# Antibody variants against a Pandoraea DUF4440 protein

The target is a DUF4440 domain-containing protein from Pandoraea.

Target sequence: MAGKHIDAVRQLESARFEAMIEGDVDELEKLLADDLFYVHSNGKRETKREFLDAISSGRRRYLDIDVDPKAQELRQFGDTVVVTGKLKVELETATGSLASQMTYTAVHKLLAEAWLVISWQATRMASAD

Starting antibody Fv, with each chain numbered sequentially: VH: QVQLQESGPGLVKPSETLSLTCTVSGFSDSGYYWHWVRQAPGKGLEWLGVITSSGSTYYNTPFTSRLTISVDTSKNQFSLKLSSVTAADTAVYYCARSRKQPIDHWGQGTLVTVSS VL: EIVLTQSPDFQSVTPKEKVTITCRASQSLFSRIHWYQQKPDQSPKLLIKHRSVLVSGIPSRFSGSGSGTDFTLTINSLEAEDAATYYCQQVHNNLFTFGQGTKLEIK

All structures and effects on binding here are computed predictions, and none has been tested in an experiment.

## 1. Light phenylalanine 30 to glutamine

The candidate with light phenylalanine 30 changed to glutamine is predicted to bind worse than the starting design, our first baseline. Light Phe30, in CDR-L1, rests against target Asp64 and Glu90, whereas the glutamine cannot be placed reliably. A flexible polar amide may be a poor substitute for the ring's broad packing surface. Phenylalanine stays.

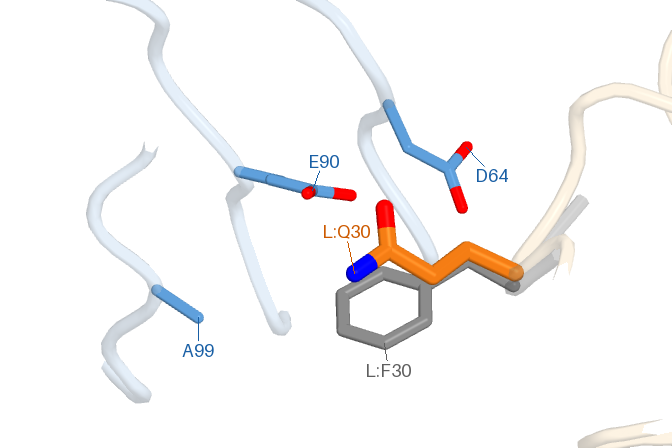
Light phenylalanine 30 (gray) to glutamine (orange), overlaid on the baseline pose, with target Asp64, Glu90 and Ala99 in blue. Here and below, any dashes link polar atoms that lie close in one sampled model; the text follows the consensus of the predictions, so the two can differ.

## 2. Heavy arginine 99 to leucine

Changing heavy arginine 99 to leucine brings a predicted loss in binding. Heavy Arg99, in CDR-H3, lies against target Glu22 and Asp24 and forms a salt bridge with the latter. With leucine, the model settles on no dependable arrangement. A neutral hydrocarbon cannot pair with a carboxylate, which probably makes it a bad match for this acidic patch. The baseline keeps arginine.

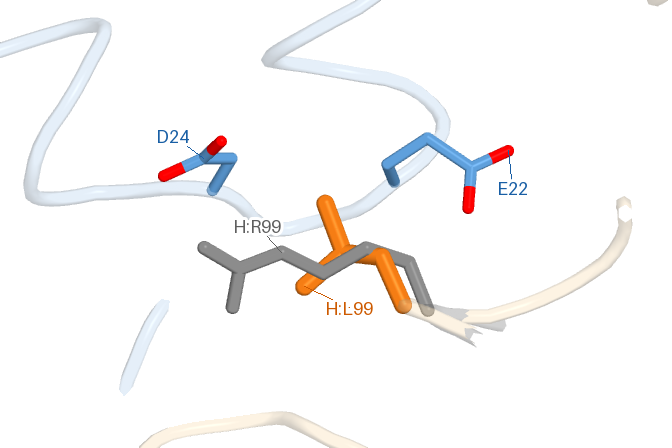
Heavy arginine 99 to leucine, overlaid on the baseline pose beside target Glu22 and Asp24.

## 3. Light valine 53 to serine

With light valine 53 changed to serine, the antibody is expected to be a better binder. The valine, in CDR-L2, has no lasting contact with the target, while serine forms a hydrogen bond to Glu18 on a target helix. The small hydroxyl gives that carboxylate a partner in addition to light Lys49, a plausible source of the gain. This candidate becomes the baseline.

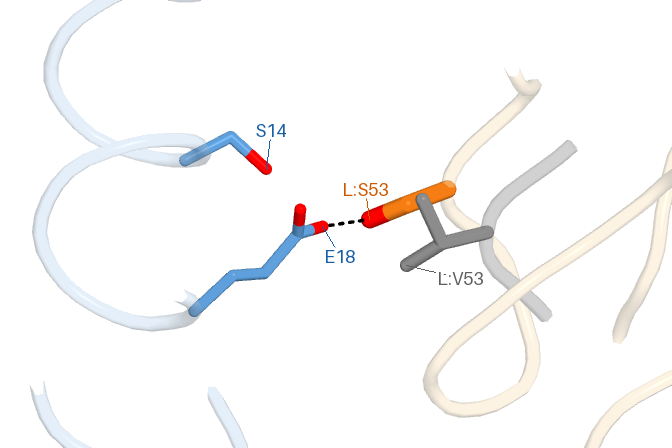
Light valine 53 to serine, with target Ser14 and Glu18.

## 4. Light histidine 50 to phenylalanine

Changing light histidine 50 to phenylalanine is predicted to favor complex formation. In CDR-L2, either ring sits against target Glu18, Ile21 and Glu22. Phenylalanine gives up histidine's hydrogen bond to target Glu22, but heavy Pro102 gains contact with that residue. Nonpolar packing around target Ile21 may outweigh the lost bond in this setting. Light Phe50 joins the baseline.

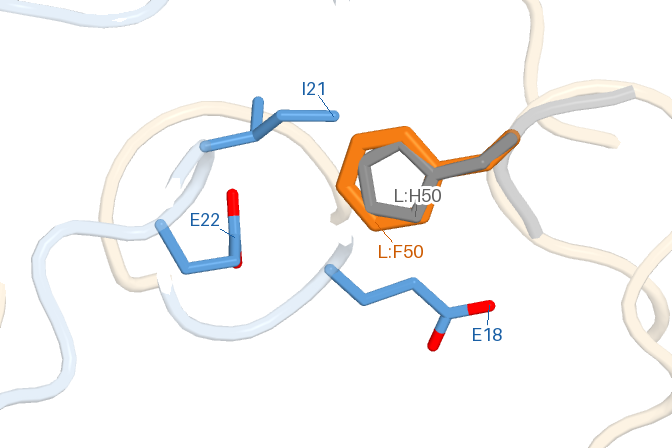
Light histidine 50 to phenylalanine, with target Glu18, Ile21 and Glu22.

## 5. Heavy position 30 with light positions 31 and 49

This candidate changes heavy serine 30 to phenylalanine, light serine 31 to arginine and light lysine 49 to isoleucine, and it is predicted to bind far worse. In the baseline, heavy Ser30 has no regular target partner, light Ser31 hydrogen-bonds to target Asp64 through both backbone and side chain, and the framework residue light Lys49 forms a salt bridge with target Glu18.

None of the replacements has a trustworthy modeled position. Disrupting those polar contacts could explain the drop, but no single change can be blamed. All three are dropped.

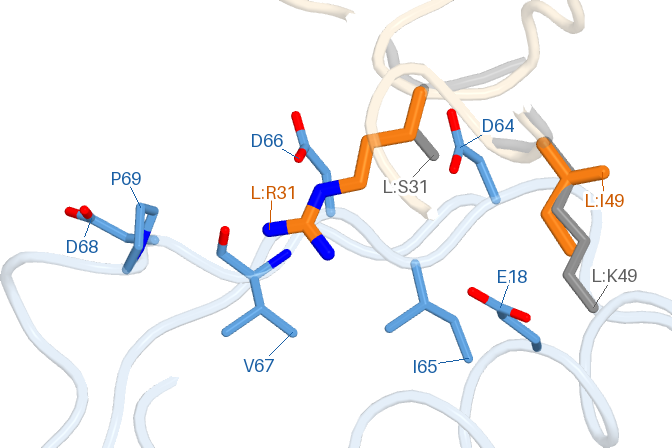
Light serine 31 to arginine and light lysine 49 to isoleucine, overlaid on the baseline pose, with target residues including Glu18, Asp64 and Asp66.

## 6. Light phenylalanine 30 to glutamine, revisited

On the current baseline, light phenylalanine 30 to glutamine gives a large predicted impairment. The ring now spans Asp64, Asp66 and Glu90 on the target's strands, and glutamine's placement is again uncertain. Although these neighbors are acidic, their side chains also contain carbon atoms that a nonpolar group can lean on, and that seems to matter here. The baseline is unchanged.

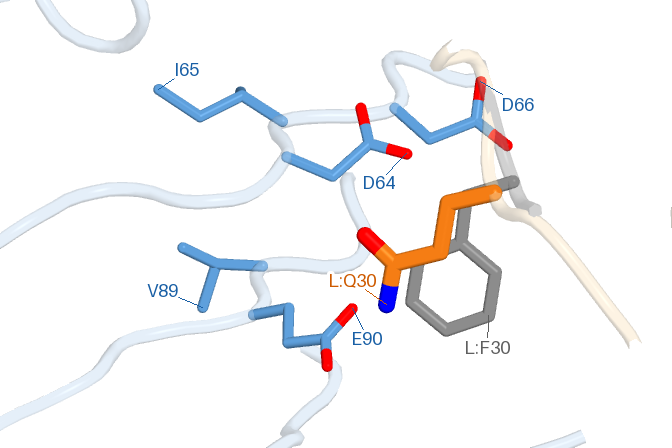
Light phenylalanine 30 to glutamine, overlaid on the baseline pose near target Asp64, Asp66 and Glu90.

## 7. Heavy lysine 100 to arginine

With heavy lysine 100 changed to arginine, the model predicts a stronger binder. Arginine keeps this CDR-H3 position's contact with target Glu22 and adds a backbone hydrogen bond to it. Elsewhere, light Phe30 reaches target Ala99, and light Arg32 gains a backbone hydrogen bond to target Asp64.

The new side chain sits near the like charge of target Arg61, so the benefit may come from better seating of the loops despite some repulsion. Heavy Arg100 is carried forward.

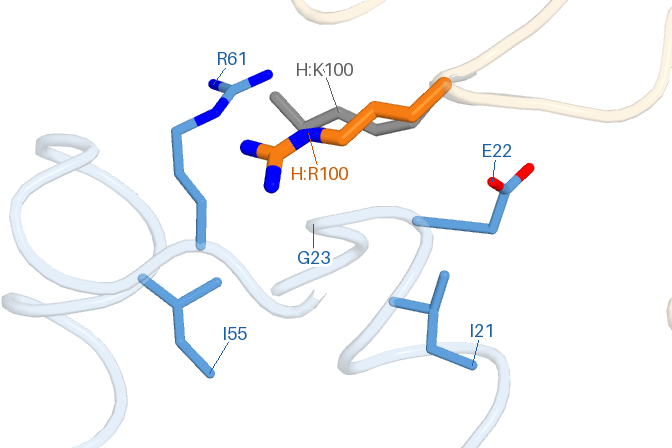
Heavy lysine 100 to arginine, with target residues including Ile21, Glu22 and Arg61.

## 8. Heavy proline 102 to methionine

Changing heavy proline 102 to methionine is predicted to strongly disfavor complex formation. The proline touches target Glu22, and no reliable picture emerges for methionine. Because proline restricts the backbone, it may also hold CDR-H3 in a shape that positions the neighboring residues for their own contacts. Proline stays.

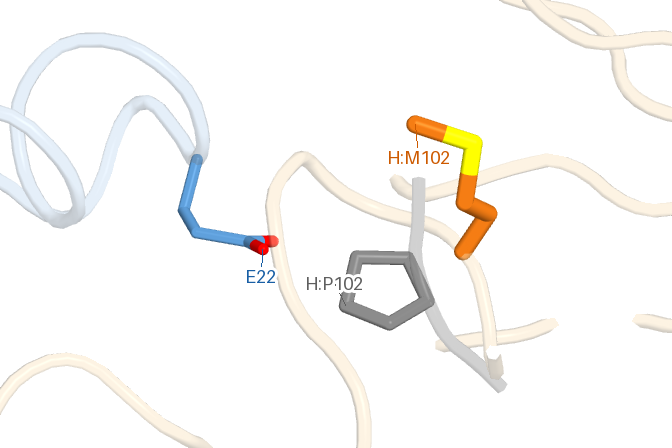
Heavy proline 102 to methionine, with target Glu22.

## 9. Heavy arginine 99 to proline

The candidate with heavy arginine 99 changed to proline is expected to bind far worse. Arginine supplies packing against target Glu22 and Asp24 and the salt bridge to Asp24, while proline's contacts cannot be assigned with confidence. Like leucine, proline removes the positive charge, and it may distort the loop as well. The change is set aside.

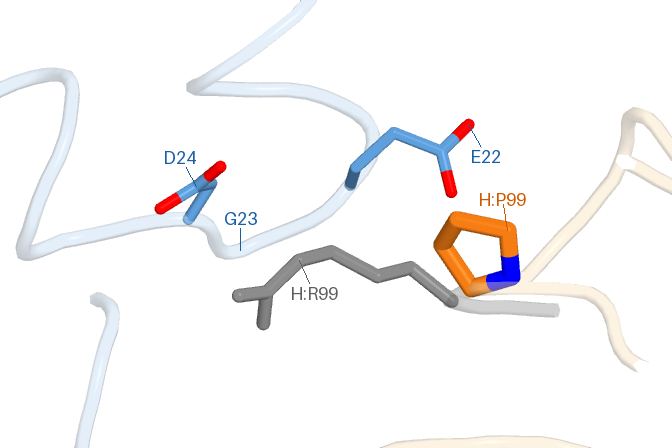
Heavy arginine 99 to proline, with target Glu22, Gly23 and Asp24.

## 10. Light serine 31 to phenylalanine

For light serine 31 to phenylalanine, the prediction is a steep loss in binding. Serine holds target Asp64 through backbone and side-chain hydrogen bonds, whereas phenylalanine finds no well-defined position. The ring has no hydroxyl to offer and is probably too bulky so close to the target strand. The baseline retains serine.

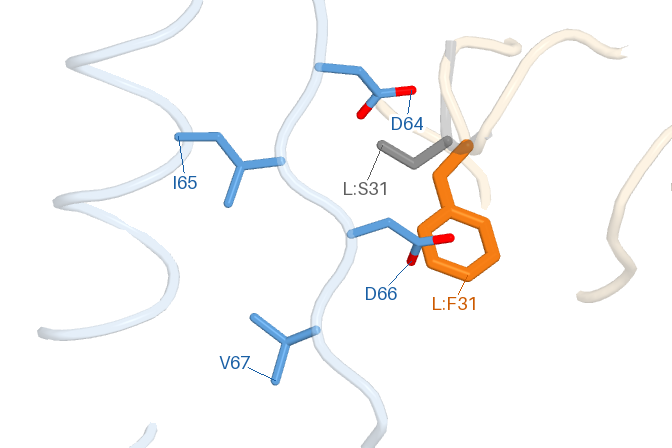
Light serine 31 to phenylalanine, overlaid on the baseline pose beside target Asp64, Ile65, Asp66 and Val67.

## 11. Heavy arginine 99 to histidine

With heavy arginine 99 changed to histidine, the antibody is predicted to be a much weaker binder. Histidine still lies against target Glu22 and Asp24, but the salt bridge is gone. It is shorter than arginine and mostly uncharged at neutral pH. Together with leucine and proline, it suggests that this position needs a positive charge that can reach target Asp24. Arginine stays.

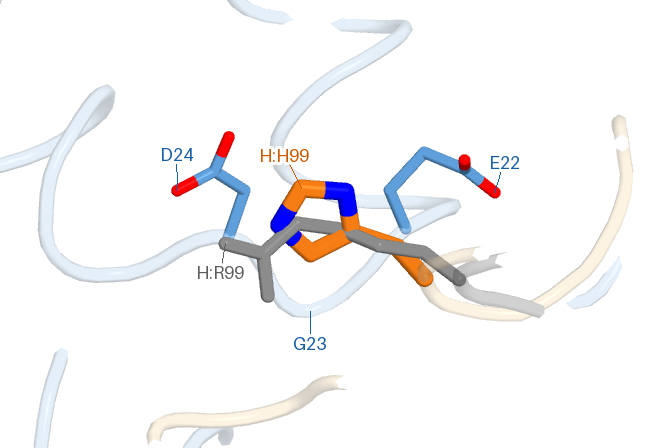
Heavy arginine 99 to histidine, with target Glu22, Gly23 and Asp24.

## 12. Heavy position 102 with light positions 30 and 53

Combining heavy proline 102 to tyrosine, light phenylalanine 30 to arginine and light serine 53 to histidine is expected to strongly disfavor the complex. Locally, each looks reasonable. Heavy Tyr102 still touches target Glu22, and light His53 keeps the hydrogen bond to target Glu18 while leaning against it. Light Arg30 gains a salt bridge to target Asp64, though it loses contact with target Glu90 and Ala99.

Elsewhere, heavy Gln101 picks up contact with target Ile21 but loses its hydrogen bond to the backbone of target Leu63. Light Ser31 and Arg32 both lose their backbone hydrogen bonds to target Asp64. These losses may outweigh the new salt bridge, although the changes cannot be judged separately. None is kept.

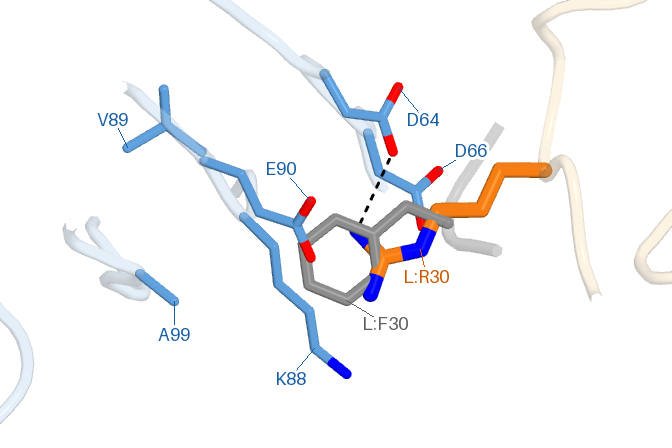
Light phenylalanine 30 to arginine, with target residues including Asp64, Asp66, Glu90 and Ala99.

## 13. Heavy tyrosine 33 to alanine

The candidate with heavy tyrosine 33 changed to alanine is predicted to bind about as well as the baseline. This CDR-H1 tyrosine only grazes target Arg61, and alanine makes no persistent contact, so there appears to be little to lose. With no clear gain either, the baseline keeps tyrosine.

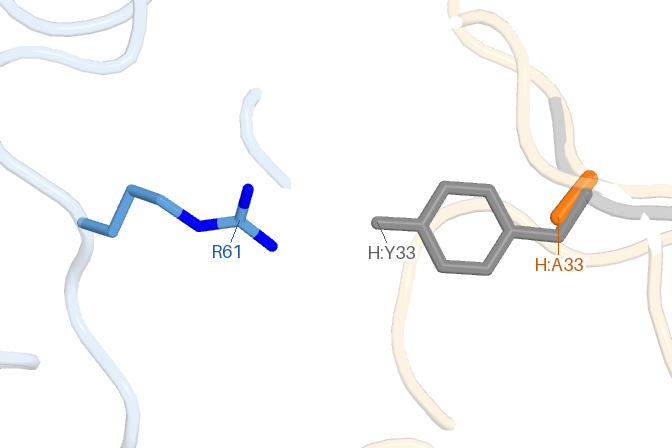
Heavy tyrosine 33 to alanine, with target Arg61.

## 14. Light positions 30, 31 and 50

Light phenylalanine 30 to methionine, light serine 31 to threonine and light phenylalanine 50 to histidine together give a predicted improvement in binding. Light Met30 stays against target Asp64 and trades contacts with target Asp66, Glu90 and Ala99 for contact with Lys88. Light Thr31 preserves serine's hydrogen bonds and adds packing against target Asp64 and Asp66. Light His50 keeps the ring's helix contacts and restores the hydrogen bond to target Glu22.

Heavy Gln101 also settles against target Glu22, while light Arg32 loses its backbone hydrogen bond to target Asp64. Threonine's extra methyl group may help, but the credit belongs to the set, especially since phenylalanine beat histidine when light position 50 was changed alone. All three changes enter the baseline.

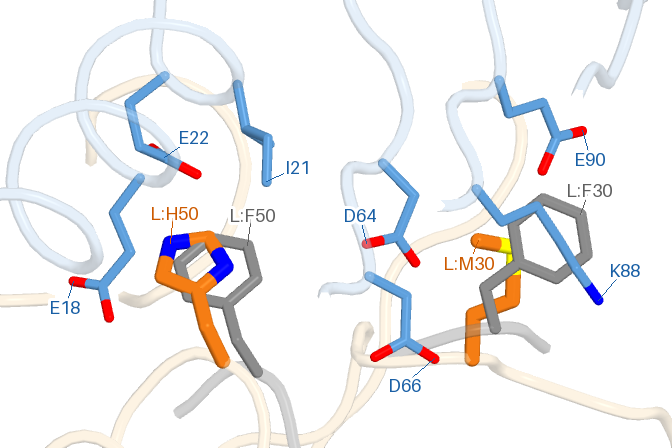
Light phenylalanine 30 to methionine and light phenylalanine 50 to histidine, with target residues including Glu18, Ile21, Glu22, Asp64 and Lys88.

## What this target wants from a binder

Candidate 14 ranks best overall, with a confidently modeled interface and far better predicted binding than the start. It differs from the start at heavy Arg100 and light Met30, Thr31 and Ser53.

Final sequence: VH: QVQLQESGPGLVKPSETLSLTCTVSGFSDSGYYWHWVRQAPGKGLEWLGVITSSGSTYYNTPFTSRLTISVDTSKNQFSLKLSSVTAADTAVYYCARSRRQPIDHWGQGTLVTVSS VL: EIVLTQSPDFQSVTPKEKVTITCRASQSLMTRIHWYQQKPDQSPKLLIKHRSSLVSGIPSRFSGSGSGTDFTLTINSLEAEDAATYYCQQVHNNLFTFGQGTKLEIK

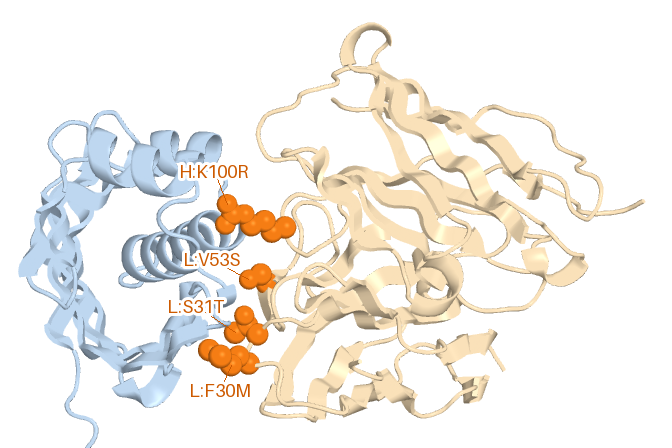
The final complex, with the target in pale blue, the binder in pale orange and the side chains that differ from the start as orange spheres.

The predictions favor positive charges and hydrogen-bond donors placed precisely on a largely acidic surface. In CDR-H3, that means heavy Arg99 paired with target Asp24, heavy Arg100 and Pro102 against target Glu22, and heavy Gln101 linking target Glu22 to the backbone of Leu63.

Along the target helix, they favor a small donor such as light Ser53 for target Glu18, alongside the salt bridge from light Lys49. A ring at light position 50 covers target Ile21, with phenylalanine preferred in the direct comparison and histidine present in the best combination.

On the target strands, they favor a nonpolar side chain at light position 30 and a small hydroxyl-bearing one at light position 31. Light Arg32 pairs with target Asp64 and Glu90, and light Arg51 with target Asp66, though neither arginine is varied here.

The predictions argue against removing the charge at heavy position 99, replacing heavy Pro102, putting glutamine at light position 30 or placing a large side chain at light position 31. Even on this acidic target, they give no reason to trade existing hydrogen bonds for extra positive charge.